Scientist: A histidine sits on a strand within the binding site of this YlxP-like protein from Bacillota. Our binder is a nanobody, numbered sequentially along its chain.

The target sequence is: MRVGILTVELFLGEAGSLKDKRRHLKSLLTRLRNRYNVSVAEVDHQGNWQRATLAVAVVSNRTAHVDESLREVVNFIAAQTALEIIGHRTEVL

The starting binder, our first template, is: EVQLVESGGGLVQPGGSLRLSCAASGFTFSSYSMSWVRQAPGKGLEWVAVIGKKGKNKDYVDSVKGRFTISRDNAKKSLYLQMNSLRAEDTAVYYCARIGKVVDLYSYVAVDVRGQGTLVTVSS

A model of the two together, with the target as the first chain:
Amino acid sequence: MRVGILTVELFLGEAGSLKDKRRHLKSLLTRLRNRYNVSVAEVDHQGNWQRATLAVAVVSNRTAHVDESLREVVNFIAAQTALEIIGHRTEVL
Amino acid sequence: EVQLVESGGGLVQPGGSLRLSCAASGFTFSSYSMSWVRQAPGKGLEWVAVIGKKGKNKDYVDSVKGRFTISRDNAKKSLYLQMNSLRAEDTAVYYCARIGKVVDLYSYVAVDVRGQGTLVTVSS
């Protein structure tokens, strides 16, 4: 059994308000949950409208499946126009 | 073709100041968020500061807040880092970086292009 944890540091370089951030982030989280078999949440910077930290978790019997799933998630996040990845960290347990 | 060239590094005493510059070419500079990242001796890359396309939205790693200021001049295709109140722990190679869309899953920073870097040494 393998558990993959991806932590993603996001920057909202063109957001104008906390409401603007919340709209973009809620849309992203909903699409991730619908598209991938992962658990995802905002875990830091909730009060900062220019930043967000997301945590993503996936469980599999296969390390290759964990890597594939997290890579798809990272690429999906990276394709967003309102949010940009400035850093990330991956652990497999 | 995409090039980022850093300058302004050097040897400085603790409490001193430096201003790093980065000249960009080969892409539409105003269409990208930009970042400064650094690598201390024997350590991995660390994100330092980020600035939005218009130069309005900015953020910093906690250890440099209040001391460092990121700025950009889109007309000059240039990125800047003003570093004040320098400390020994700020010693690193500093890289100008373009925020990109392709990300290595096991990398600590998410940049698609960076320059060769400029060395900042803070030593008493």

How do they meet?

Colleague: That histidine, target His88, hydrogen-bonds to the backbone of the binder's CDR3 loop, while CDR2 lies against target Phe11 and the loop after it. Every structure and change in binding I describe is a computed prediction, not a measurement.

Scientist: The first trial changes binder Asn57 to His and Ser107 to Asn. What happens?

Colleague: Asn57, in CDR2, packs against target Phe11, Gly13 and Gln50 and hydrogen-bonds to the backbone of Leu12, Gly13 and Ala15. Ser107's backbone, in CDR3, bonds to target His88. Predicted binding is reduced. Asn107 keeps its bond, but His57 loses those to target Leu12 and Gly13 while adding one to Gln50. The ring probably matches that loop less well than a small amide.

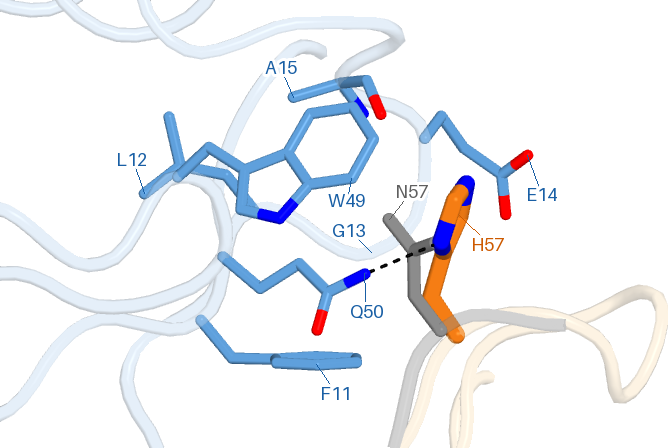
Binder Asn57 to His, old side chain gray and new orange, with target residues including Phe11, Gly13 and Gln50 in blue. These views use one predicted model apiece and draw its polar contacts as dashes; the text follows the consensus of the predictions, so the two can differ.

Scientist: What about binder Lys101 to Val with Leu105 to Gln, both in CDR3?

Colleague: Lys101 grazes target Ala78. Leu105 rests against target Asp67, Leu70, Arg71 and Thr90, its backbone bonding to His88 and Thr90. The pair is predicted to be neutral. Val101 still grazes target Ala78, while Gln105 merely brushes target Arg71. The contacts don't explain why losing that packing costs so little.

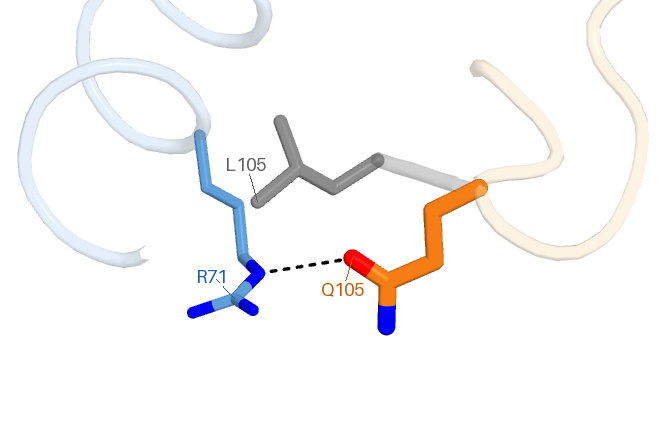
Binder Leu105 to Gln near target Arg71, with the old binder laid onto the new pose.

Scientist: And binder Asn57 to His with Leu105 to Lys?

Colleague: Asn57 holds the target's Gly13 loop, and Leu105 meets its helix around Arg71. Here predicted binding is reduced. His57 makes no hydrogen bonds to the loop, Lys105 puts a positive charge near target Arg71, and binder Tyr106 and Ala110 lose contacts. Lost bonds and repulsion may both contribute.

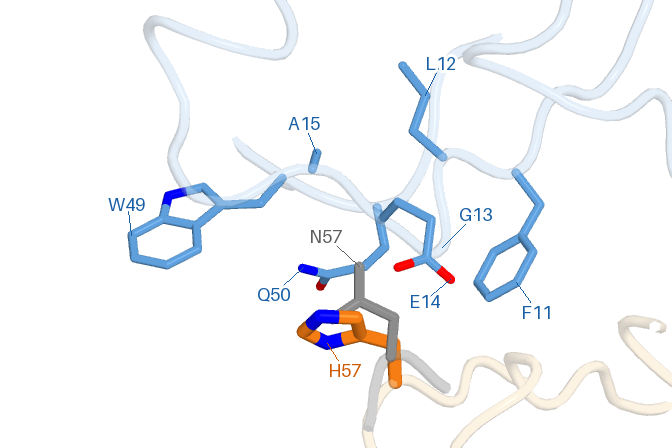
Binder Asn57 to His beside target Phe11, Gly13 and Gln50.

Scientist: How do binder Ser31 to Asp and Ala110 to Ser fare?

Colleague: Ser31, in CDR1, has no lasting contact. Ala110, in CDR3, lies against target Ile85 and Ile86, pairing backbones with the latter. Predicted binding is unchanged. Asp31 stays free, and Ser110 keeps the packing while exchanging the backbone bond for a hydrogen bond to target His88, perhaps an even trade.

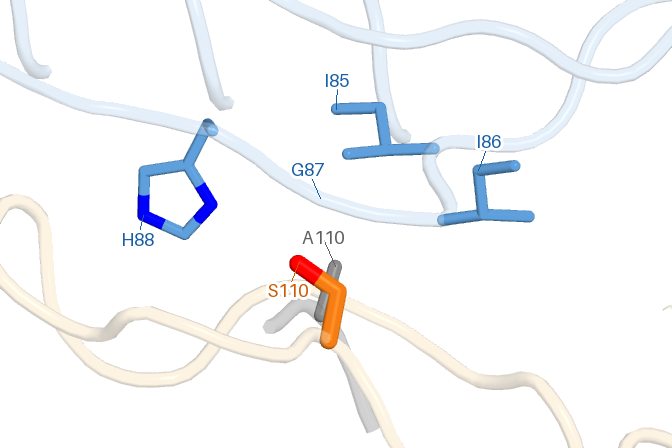
Binder Ala110 to Ser beside target Ile85, Ile86 and His88.

Scientist: Suppose we change binder Lys53 to Arg and Asn57 to Ile?

Colleague: Lys53, in CDR2, leans on target Glu14 and bonds to it through its backbone, while Asn57 bonds to the same loop. This is predicted to destabilize the complex. Arg53 forms a salt bridge with target Glu14, and Ile57 reaches target Trp49. Isoleucine's side chain cannot hydrogen-bond to the loop, which is the likely cost.

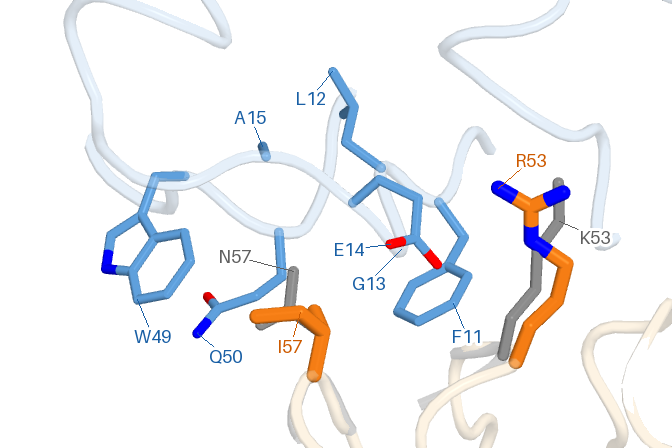
Binder Asn57 to Ile and Lys53 to Arg near target Phe11, Glu14 and Trp49.

Scientist: What follows from binder Gly52 to Ser and Asp104 to Pro?

Colleague: Gly52, in CDR2, skims target Phe11, Gly13 and Glu14. Asp104's backbone, in CDR3, bonds to target His88. The substitutions are predicted to be deleterious. Pro104 retains that bond. Ser52 presses on target Phe11 and Gly13, while binder Asn57 loses its hold on target Phe11 and Leu12, suggesting that even a small side chain crowds it.

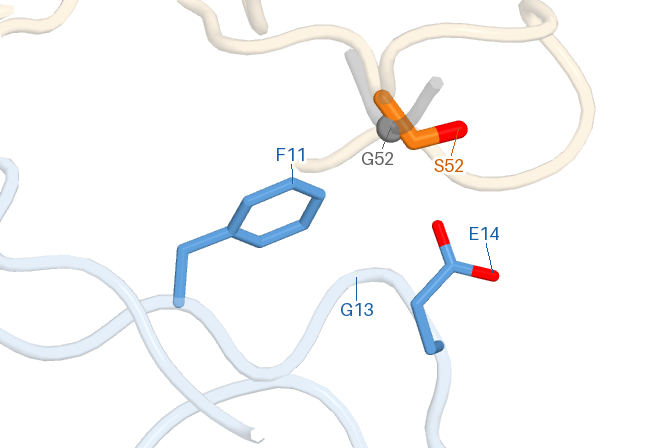
Binder Gly52 to Ser beside target Phe11, Gly13 and Glu14.

Scientist: And binder Ser33 to Arg with Ser107 to Asp?

Colleague: Ser33, in CDR1, hydrogen-bonds to target Glu84, and Ser107's backbone to target His88. Predicted binding is greatly reduced. The binder cannot be placed reliably, so its new contacts are unknown. Arginine may be too bulky there, but the aspartate could also matter.

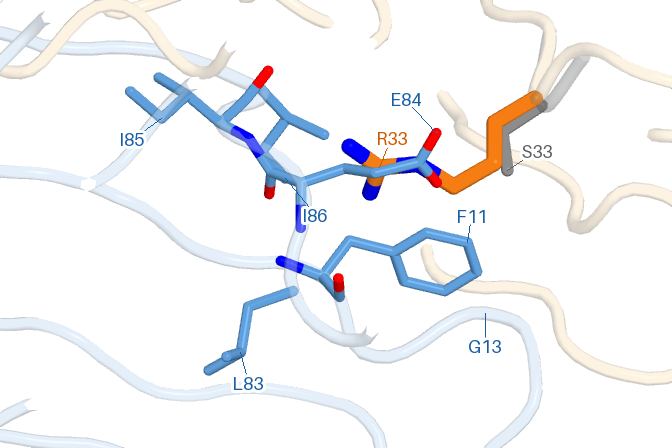
Binder Ser33 to Arg near target Phe11, Glu84 and Ile86, with the variant laid onto the template's pose.

Scientist: What about binder Ser33 to Asn with Leu105 to Asn?

Colleague: Ser33 bonds to target Glu84, and Leu105 spans the target's helix and Thr90. The prediction is reduced binding. Asn33 keeps the bond and adds packing with target Phe11. Asn105 has no stable contact, and neighbouring Tyr106 releases target Asp67 and Thr90. Since glutamine is tolerated at 105, this wider loosening may matter more than losing leucine.

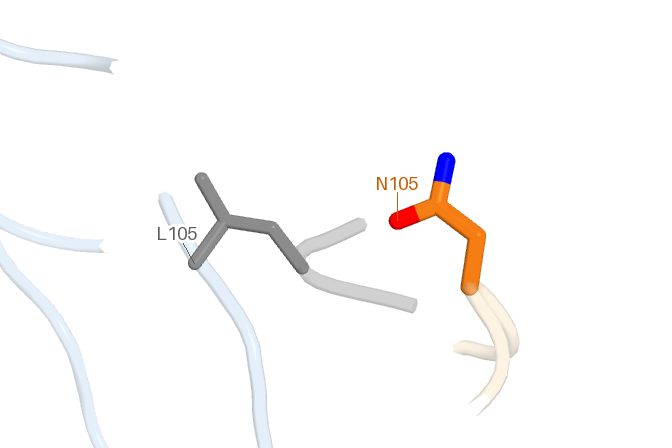
Binder Leu105 to Asn, with the old binder laid onto the new pose and no target residue close enough to draw.

Scientist: How about binder Lys53 to Met and Ser107 to Asn?

Colleague: The original residues contact target Glu14 and His88, respectively. This trial is predicted to be neutral. Met53 preserves the packing and backbone bond, so neither seems to require a positive charge. Asn107 only grazes target His88.

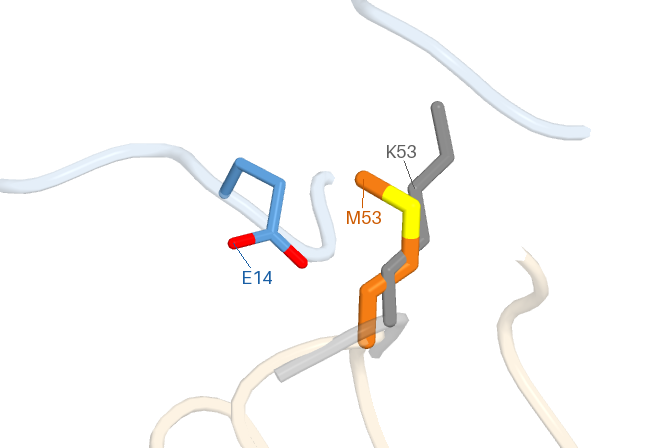
Binder Lys53 to Met beside target Glu14.

Scientist: And binder Ile99 to Val with Ser107 to Arg?

Colleague: Ile99, in CDR3, rests on target Glu84, and Ser107 bonds to target His88. Predicted binding is essentially unchanged. The smaller Val99 keeps its packing. Arg107 disengages, and binder Tyr108 and Ala110 lose their backbone pairing with the target strand. The contacts leave this tolerance unexplained.

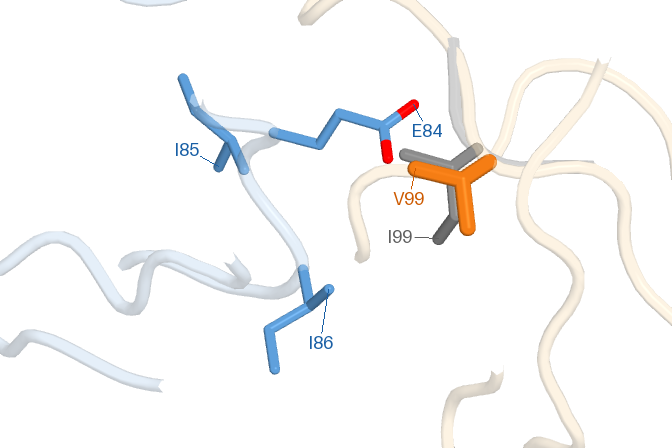
Binder Ile99 to Val near target Glu84, Ile85 and Ile86.

Scientist: What do binder Lys53 to Tyr and Lys54 to His do?

Colleague: Both lysines meet target Glu14, Lys54 only faintly. Replacing them is predicted to destabilize the complex. The new residues make similar contacts, but binder Trp47, Tyr108 and Ala110 lose some of theirs. Those shifts, or removing both positive charges near a glutamate, could be responsible.

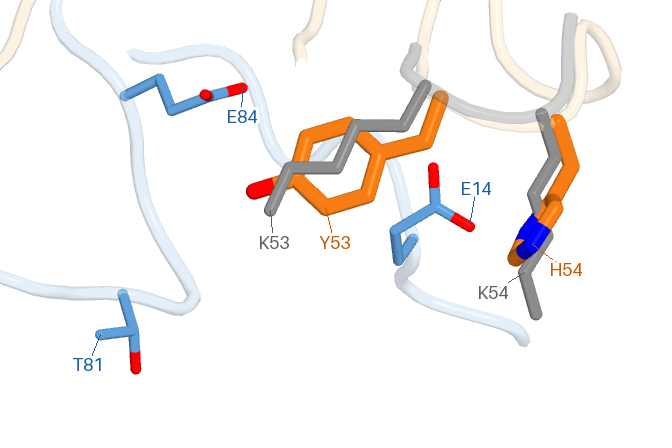
Binder Lys53 to Tyr and Lys54 to His with target Glu14, Thr81 and Glu84.

Scientist: And binder Val50 to Leu with Gly52 to Tyr?

Colleague: Val50, in CDR2, sits against target Phe11 and Ile86, and Gly52 skims target Phe11 and its loop. The pair is predicted to be strongly deleterious. No trustworthy arrangement of the complex emerges. Both residues grow, so overcrowding is plausible.

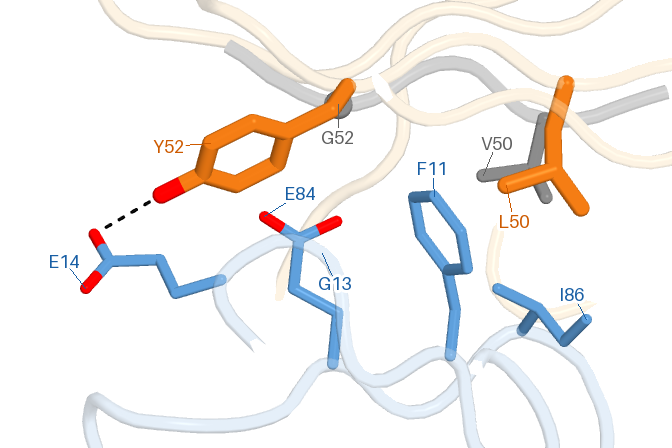
Binder Gly52 to Tyr and Val50 to Leu with target Phe11, Gly13 and Ile86.

Scientist: What about binder Lys53 to Arg with Leu105 to Phe?

Colleague: Lys53 contacts target Glu14, and Leu105 packs against target Asp67, Leu70, Arg71 and Thr90. Predicted binding is improved, and this becomes the template. Arg53 keeps lysine's contacts and adds a salt bridge to target Glu14. Phe105 covers target Leu70, Arg71, Thr90 and now Val74, although its backbone bonds go, as do binder Tyr106's contacts with target Asp67 and Thr90. Charge pairing, broader hydrophobic contact, or both may explain the gain.

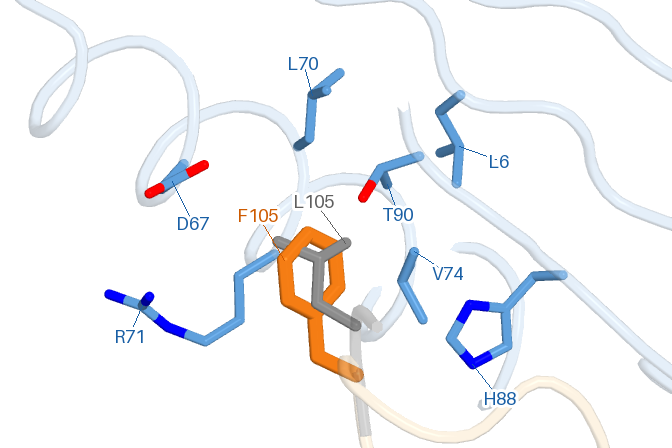
Binder Leu105 to Phe among target Leu70, Arg71, Val74 and Thr90.

Scientist: From there, what about binder Lys101 to Met and Phe105 to Ile?

Colleague: Lys101 brushes target Ala78 through Thr81, while Phe105 bridges the target's helix and strand. Predicted binding is reduced. Met101 has no lasting contact, and Ile105 keeps target Arg71 and Val74 but loses Leu70 and Thr90. Isoleucine may lack the ring's reach, though either substitution could contribute.

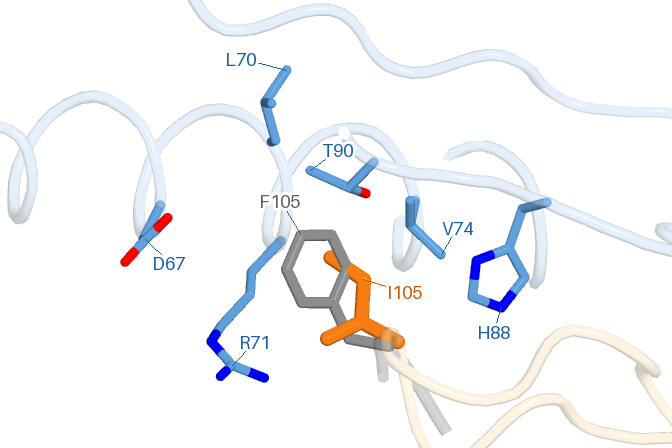
Binder Phe105 to Ile among target Leu70, Arg71, Val74 and Thr90.

Scientist: And binder Asn57 to Met with Tyr108 to Glu?

Colleague: Asn57 bonds to the target's Gly13 loop. Tyr108, in CDR3, pairs backbones with target His88 and lies against Arg89. This is predicted to destabilize the complex severely. Met57 packs against target Phe11, Gly13, Trp49 and Gln50 without the loop bonds, probably a costly loss. Glu108 keeps the backbone pairing but loses target Arg89.

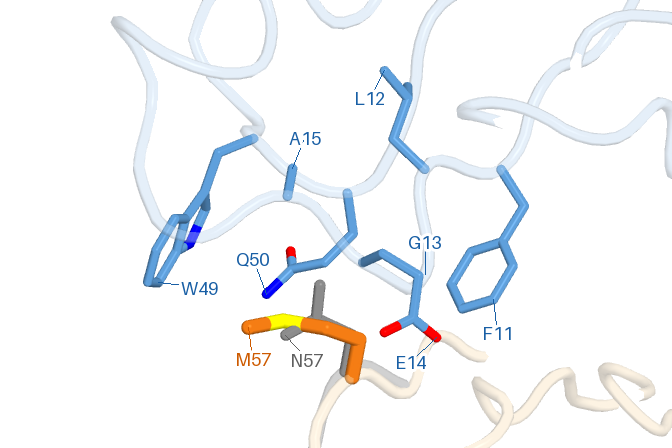
Binder Asn57 to Met beside target Phe11, Gly13, Trp49 and Gln50.

Scientist: How does binder Tyr108 to Glu fare with Val111 to Phe?

Colleague: Tyr108 meets target His88 and Arg89, while Val111, also in CDR3, has no persistent contact. The combination is predicted to be beneficial and becomes the template. Glu108 retains both contacts, and Phe111 stays off the target. Glutamate may suit the nearby arginine, though no salt bridge appears, or phenylalanine may support the loop. The contacts don't settle it, but the result points toward Met57 as the previous trial's problem.

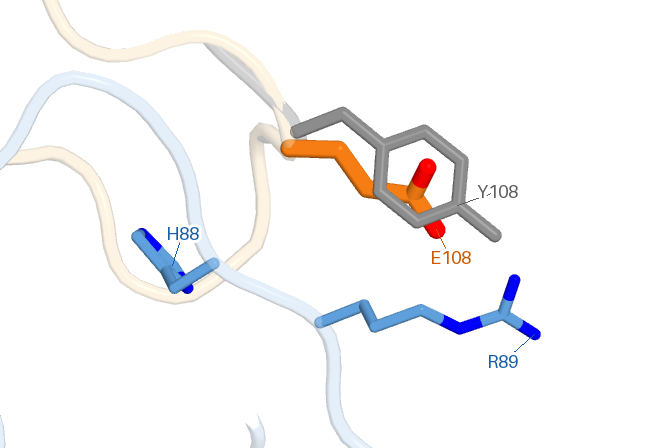
Binder Tyr108 to Glu beside target His88 and Arg89.

Scientist: What about binder Ser107 to Asn and Val109 to Ile?

Colleague: Ser107 bonds to target His88, and Val109, in CDR3, grazes target Ile86 and Gly87. Predicted binding is unchanged, so the template stays. Asn107 keeps the backbone bond, and Ile109 only brushes target Ile86. Neither side chain seems to contribute much.

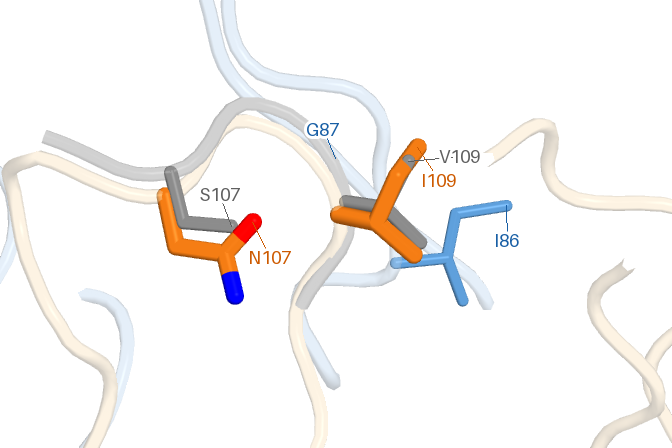
Binder Ser107 to Asn and Val109 to Ile with target Ile86 and Gly87.

Scientist: And binder Val50 to Trp with Lys58 to Tyr?

Colleague: Val50 touches target Phe11 and Ile86, and Lys58's backbone, in CDR2, bonds to target Gln50. Predicted binding is sharply reduced. Trp50 additionally reaches target Arg51, but Tyr58 loses its bond, binder Asn57 leaves target Phe11, and binder Glu108 and Ala110 lose their strand pairing. The added bulk may wedge the surfaces apart.

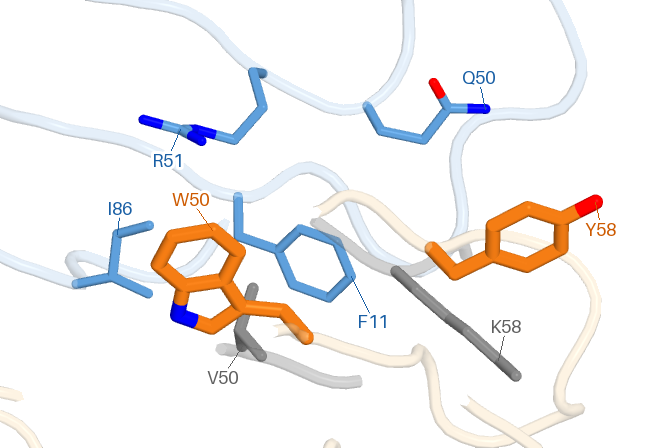
Binder Val50 to Trp and Lys58 to Tyr with target Phe11, Gln50, Arg51 and Ile86.

Scientist: Which design comes out best overall?

Colleague: The template carrying Lys53 to Arg, Leu105 to Phe, Tyr108 to Glu and Val111 to Phe. Its predicted binding is greatly improved over the start, and its interface is modelled confidently.

Its sequence is: EVQLVESGGGLVQPGGSLRLSCAASGFTFSSYSMSWVRQAPGKGLEWVAVIGRKGKNKDYVDSVKGRFTISRDNAKKSLYLQMNSLRAEDTAVYYCARIGKVVDFYSEVAFDVRGQGTLVTVSS

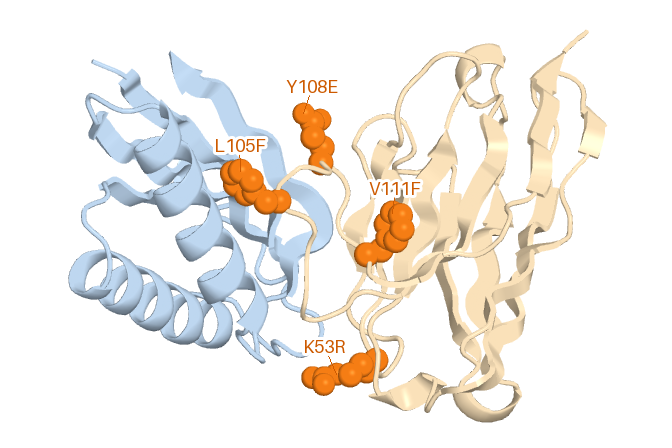
The whole final complex, with the target pale blue, the binder pale orange and side chains that differ from the start as orange spheres.

Scientist: So what does this target want from a binder?

Colleague: Around target Phe11, the predictions favor a close fit: asparagine at binder position 57 to hydrogen-bond to the loop backbone, with compact Val50 and Gly52. Every trial replacing one of these reduces predicted binding, though always alongside another substitution. The best design also pairs binder Arg53 with target Glu14, binder Asp59 with target Arg51, and small, polar binder Ser33 with target Glu84.

In CDR3, they favor a backbone running along target Ile86 and His88, with aromatic binder Phe105 reaching target Leu70 and Val74. Phe105 shares its credit with Arg53, as Glu108 does with Phe111. Binder position 107 tolerates asparagine or arginine.

The predictions argue against bulk at binder positions 50 and 52, and possibly 33, against positive charge beside target Arg71, and against trading binder Asn57's hydrogen bonds for hydrophobic packing.